# Editing a minibinder against YukD

The target is YukD, a protein of the WXG100 secretion system (Wss) from an unclassified Sarcina, possibly just one domain of it: MILIEVHVPVVQEKFEFKADENRLVYDIVNEMRQVISKKLREEDPPVAFELHSREQRRRLPPDNTLSGCGIGDGARLILV

The starting binder has 67 residues in three helices: SPEVERKVAERREEAEALPPAALRKLKRQSERAIAQLKPRVNESREDRNNYEVLKAQLAEVEKKLAQ

The target site spans strand residues (H7, Q12, K14, E50, H52, R57, I78, V80), helical residues (P9, V10, L40) and loops (R41, E42, D44, A48, R54). All structures and binding outcomes here are computational predictions, and none has been measured. Each variant edits the reference, the best binder so far, and is compared with it.

## P19S and N50E

Problem: What do serine in the binder's first loop and glutamate in helix 3 do?

Solution: P19S with N50E comes out behind in the prediction, and neither is kept. Binder P19 rests against target H52, which serine only grazes, while position 50 still meets target Q12. Losing the proline's packing may matter, but the edits are not separated.

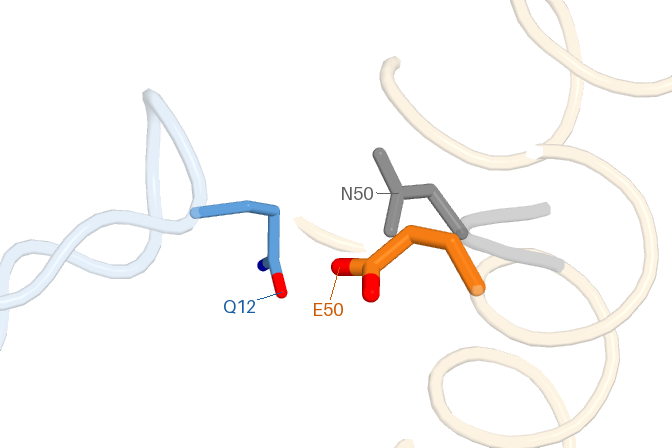
N50E near target Q12, with the old side chain gray, the new one orange and target residues blue. Throughout, dashed lines are the polar contacts of just the one model drawn; the discussion ignores those that don't recur across predictions.

## K25Y

Problem: Can tyrosine replace this lysine in helix 2?

Solution: K25Y is expected to hurt badly and is dropped. The lysine hydrogen-bonds to the backbone of target A48 and V80. Tyrosine lies against target V47 and V80 without those bonds, suggesting that packing cannot replace a flexible, charged donor here.

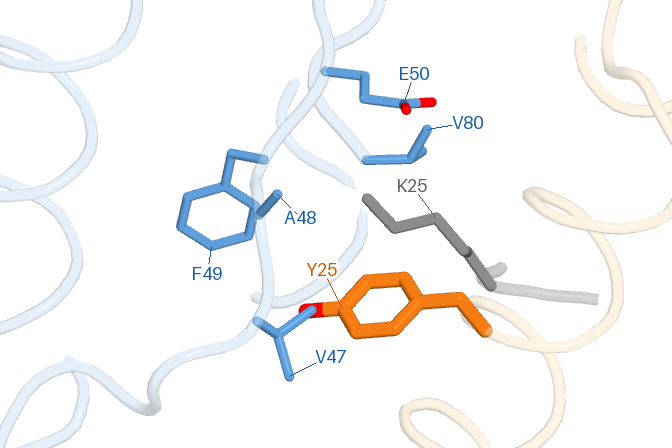
K25Y with target V47, A48, E50 and V80.

## E52R

Problem: Does reversing a charge in helix 3 matter?

Solution: E52R leaves the prediction about level, so the reference stands. Neither side chain makes lasting contact with the target, which probably explains the indifference.

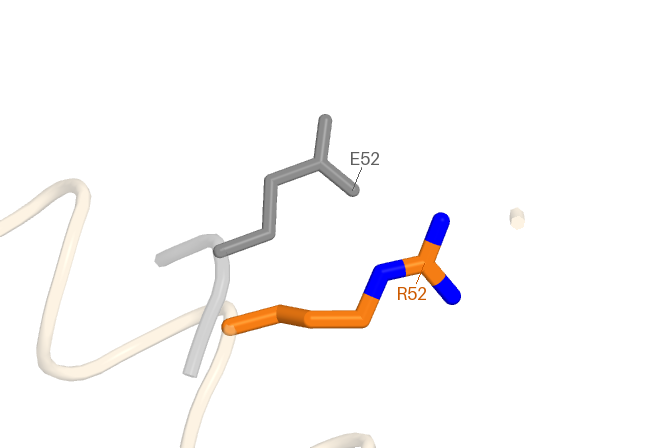
E52R, with no target residue close enough to draw.

## A17V and V53S

Problem: What follows from a larger side chain in helix 1 and a polar one in helix 3?

Solution: With A17V and V53S the modelled interaction gets stronger, and this becomes the reference. Valine packs against target R54 and R57, which alanine only brushes, plausibly using the arginines' nonpolar stems. Serine brings position 53 into contact with target Q12. Binder E14 also gains a salt bridge to target R54, while binder R11 leaves target H7. Either edit could be responsible.

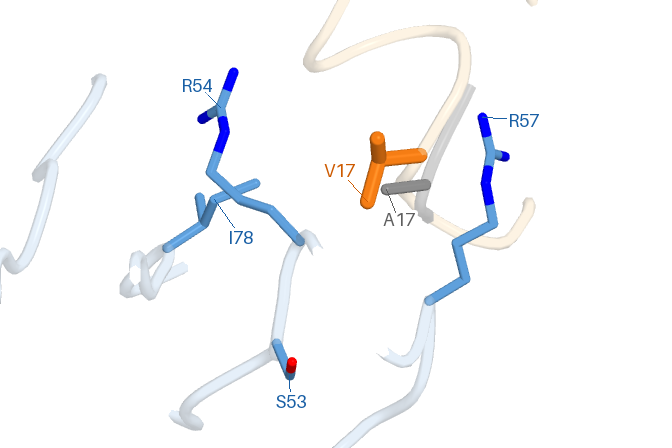
A17V with target S53, R54, R57 and I78.

## E16K and L18Y

Problem: How do lysine in helix 1 and tyrosine in the following loop fare?

Solution: E16K with L18Y falls far behind in the prediction and is discarded. Position 16 loses its backbone hydrogen bond to target R57. Leucine sits against target H52 and I78, whereas tyrosine keeps I78 but trades H52 for H7 and P9. The binder shifts and loses salt bridges to target K14 and R54. The ring's bulk or the reversed charge could be the cause.

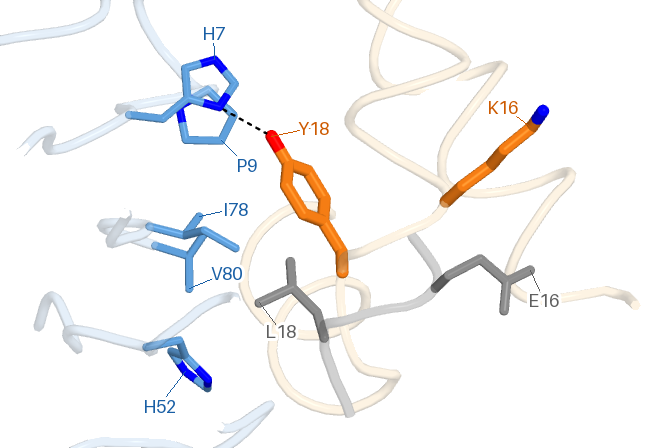
L18Y and E16K with target H7, P9, H52 and I78.

## L54I

Problem: Does side-chain branching matter at this helix 3 position?

Solution: L54I makes little predicted difference and is not adopted. Leucine touches target V10 and isoleucine touches target Q12 instead, so these similar hydrophobic residues seem interchangeable.

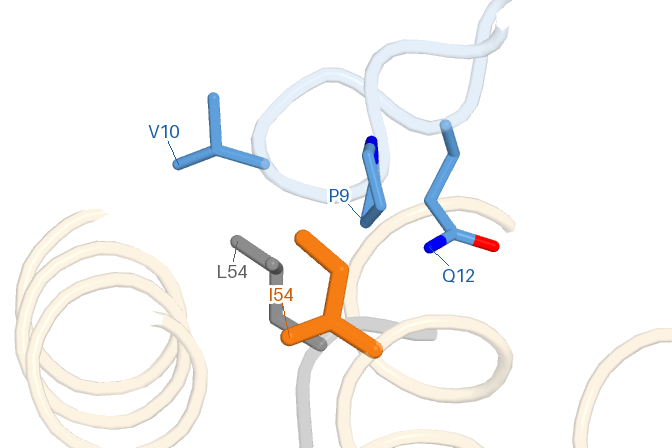
L54I with target P9, V10 and Q12.

## E10L and E16V

Problem: What happens when two helix 1 glutamates become hydrophobic?

Solution: E10L with E16V is expected to hurt, so both glutamates stay. Leucine cannot form the salt bridge from binder E10 to target K14, and position 16 loses its backbone bond to target R57. The binder moves, and its E14 leaves target H7. These polar links may help position helix 1.

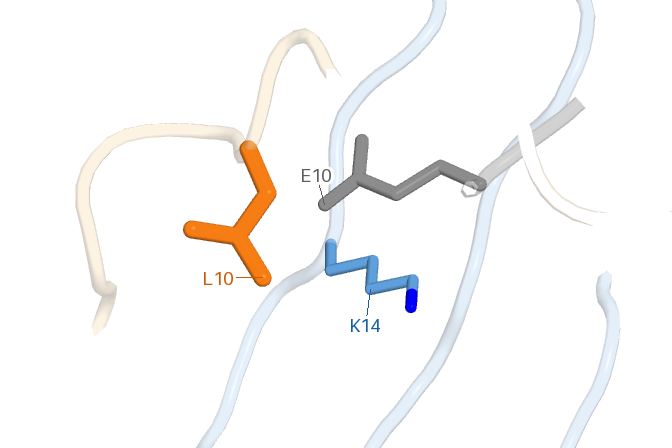
E10L with target K14, the old binder laid onto the new pose.

## L18R and R32A

Problem: What if the first loop gains an arginine and helix 2 loses one?

Solution: L18R with R32A comes out far behind in the prediction and is set aside. No reliable pose emerges, so the new contacts are unknown. The edits remove leucine's packing on target H52 and I78, along with arginine's salt bridge to target E42 and hydrogen bond to the target D44 backbone. Either loss might be costly.

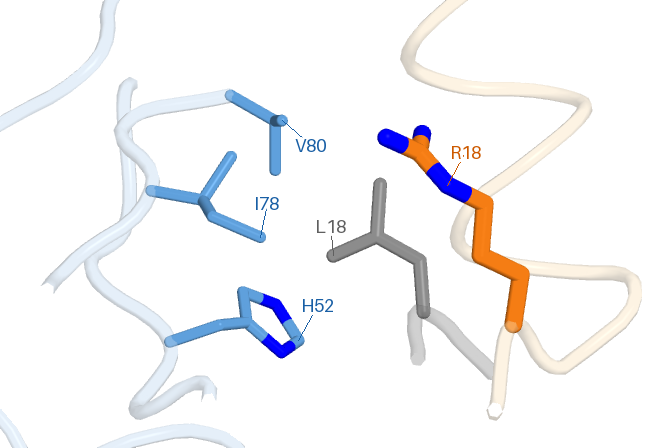
L18R laid onto the earlier design's pose, with target H52, I78 and V80.

## Q36F

Problem: How does an aromatic ring fare at this helix 2 position?

Solution: Q36F is expected to help and joins the reference. Glutamine lies against target E42, while phenylalanine packs on target R41, whose long side chain and flat, charged tip can suit a ring. Contacts also change farther away, with binder R11 bonding to the target P9 backbone and binder K7 reaching target Q12, so the benefit may not be purely local.

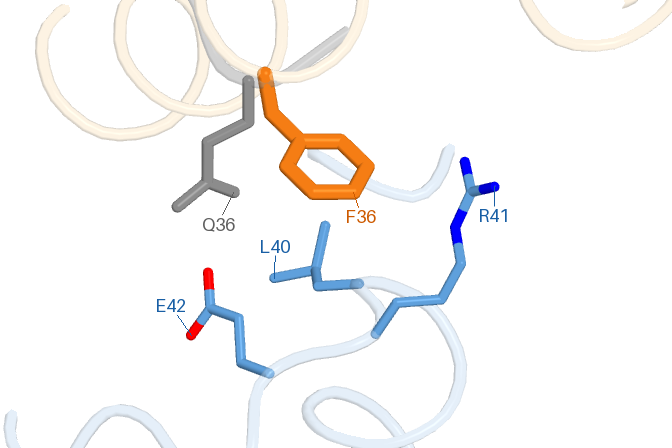
Q36F with target L40, R41 and E42.

## E14P and A33I

Problem: What do proline in helix 1 and isoleucine in helix 2 do?

Solution: Under E14P and A33I the modelled interaction gets much weaker, and the reference is unchanged. Binder E14 hydrogen-bonds to target H7, packs on I78 and pairs with R54. Proline does none of this and tends to disrupt helices. In the shifted pose, isoleucine meets target P46 and V47, whereas alanine skims V10. Proline is the likelier culprit, though it is not tested alone.

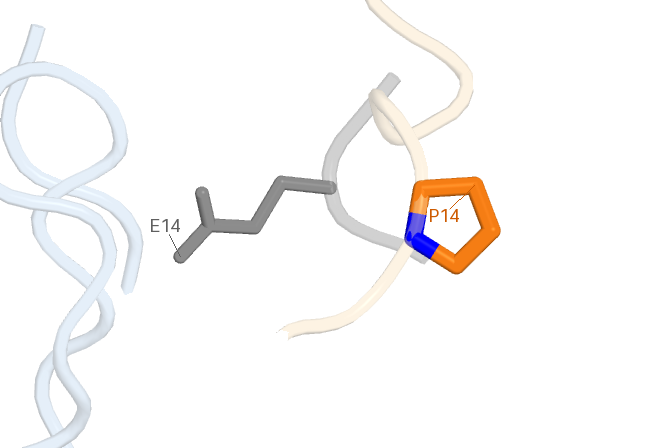
E14P, with the old binder laid onto the new pose and no target residue close enough to draw.

## K7L

Problem: Can leucine stand in for this helix 1 lysine?

Solution: K7L weakens the modelled interaction and is not kept. Lysine reaches target Q12, but leucine finds no stable partner, perhaps because it is shorter and nonpolar. Binder R11 also loses its hold on target P9.

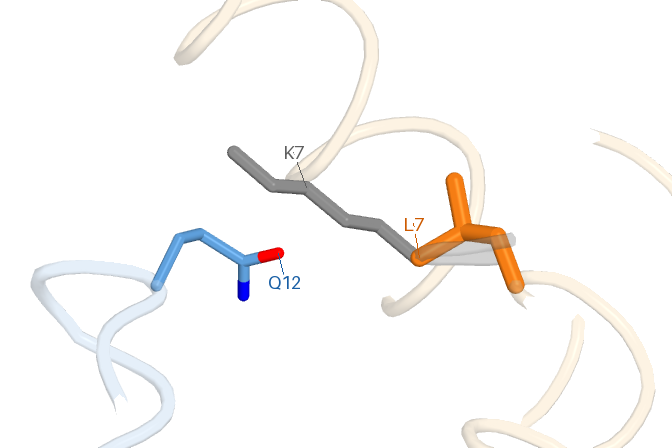
K7L with target Q12.

## A22E

Problem: What does glutamate do near the start of helix 2?

Solution: A22E is expected to hurt greatly, so alanine stays. Alanine lightly touches target E50, H52 and V80, and the variant has no dependable pose. A larger, negative side chain may crowd this spot and repel target E50. Light contact need not mean spare room.

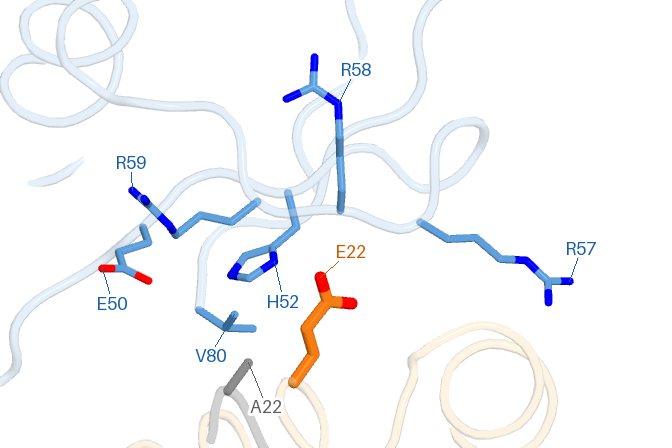
A22E with target E50, H52, R57 and V80.

## P19Y

Problem: How does tyrosine compare with the first loop's proline?

Solution: P19Y lands far behind in the prediction and is dropped. Proline packs on target H52. Tyrosine does too, adding contact with target R57 and hydrogen bonds to H52 and the R58 backbone. However, the binder shifts, and helix 1 loses contacts with target P9, Q12 and K14. Since serine here also belongs to a losing variant, proline's compact rigidity may be what counts.

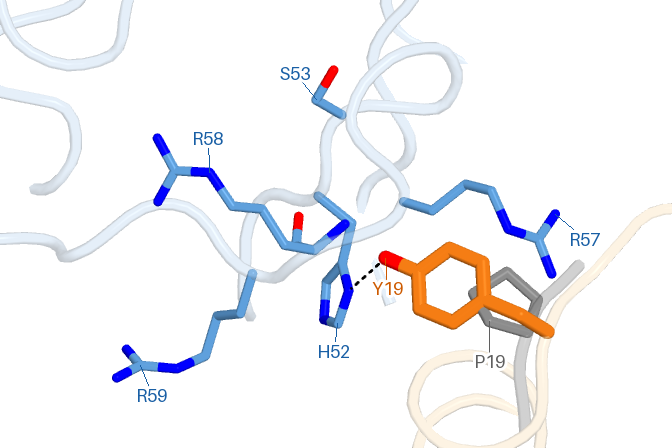
P19Y with target H52, R57 and R58, the old binder laid onto the new pose.

## E16Q

Problem: Does this helix 1 position need its charge?

Solution: E16Q leaves the modelled interaction essentially unchanged, and the reference stands. Both residues bond to target R57 through their backbone, so the charge seems dispensable. Lysine and valine lose that bond, but each comes with a second edit and a shifted pose.

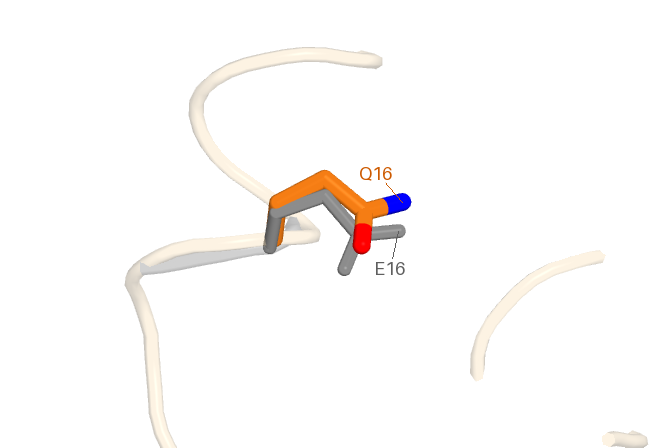
E16Q, with no target residue close enough to draw.

## E10S and E14H

Problem: Can other polar residues replace these helix 1 glutamates?

Solution: E10S with E14H makes the modelled interaction much weaker, and neither is retained. Serine hardly reaches target H7 and loses the salt bridge to target K14. Histidine packs on target H7 and P9 but lacks glutamate's hydrogen bond to H7 and salt bridge to R54. Polarity alone appears insufficient for this pair.

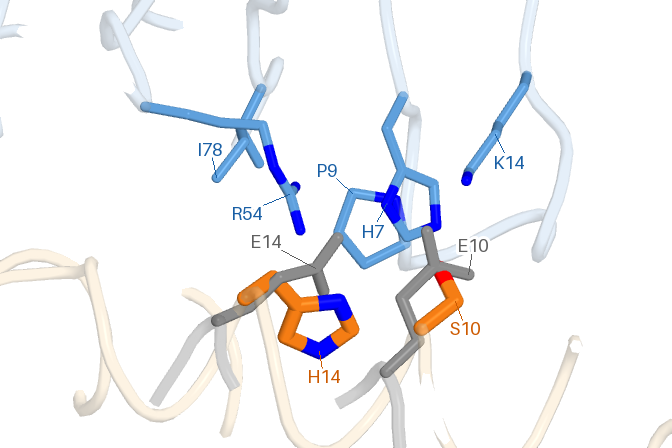
E14H and E10S with target H7, P9, K14 and R54.

## A33R and N50E

Problem: What comes of adding arginine to helix 2 and glutamate to helix 3?

Solution: A33R with N50E comes out ahead in the prediction and becomes the reference. Where alanine only skims target V10, arginine packs on V10 and L40, hydrogen-bonds to the L40 backbone and pairs with target E42. This apparently offsets its closeness to positive target R41. Position 50 goes from grazing target Q12 to a backbone hydrogen bond with it. N50E also appears in the losing P19S variant, but never alone, so its share is unknown.

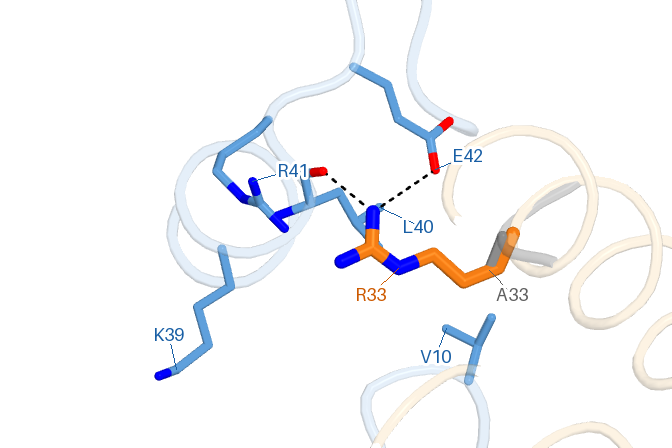
A33R with target V10, L40, R41 and E42.

## The resulting design

The best design carries A17V, A33R, Q36F, N50E and V53S, and comes out far ahead of the start with a confidently predicted interface: SPEVERKVAERREEAEVLPPAALRKLKRQSERRIAFLKPRVNESREDRNEYESLKAQLAEVEKKLAQ

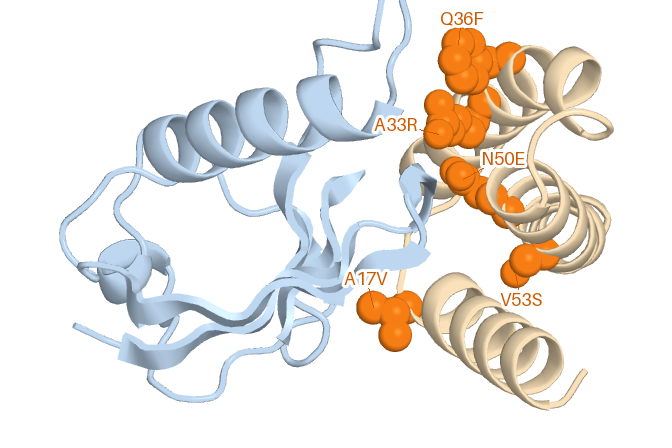
The final complex, with the target pale blue, the binder pale orange and side chains that differ from the start as orange spheres.

## What this target wants

In helix 1, the predictions favor glutamates at binder positions 10 and 14, facing target K14 and H7, and lysine over leucine at 7. Around target H52, R57 and I78, they favor modest nonpolar residues: binder V17, L18, P19 and A22.

In helix 2, they favor lysine at 25 for the target A48 backbone and E50, arginines at 32 and 33 for the acidic target loop bearing E42 and D44, and phenylalanine at 36 against target R41. In helix 3, polar binder E50, S53 and Q57 gather around target Q12. Support for positions 10, 14, 17, 18, 32, 33, 50 and 53 comes only from paired edits, and 57 is never varied.

The predictions argue against tyrosine at binder positions 19 or 25, glutamate at 22, and probably bulky residues at 18 or loss of the acids at 10 and 14. They tolerate E16Q, E52R and L54I.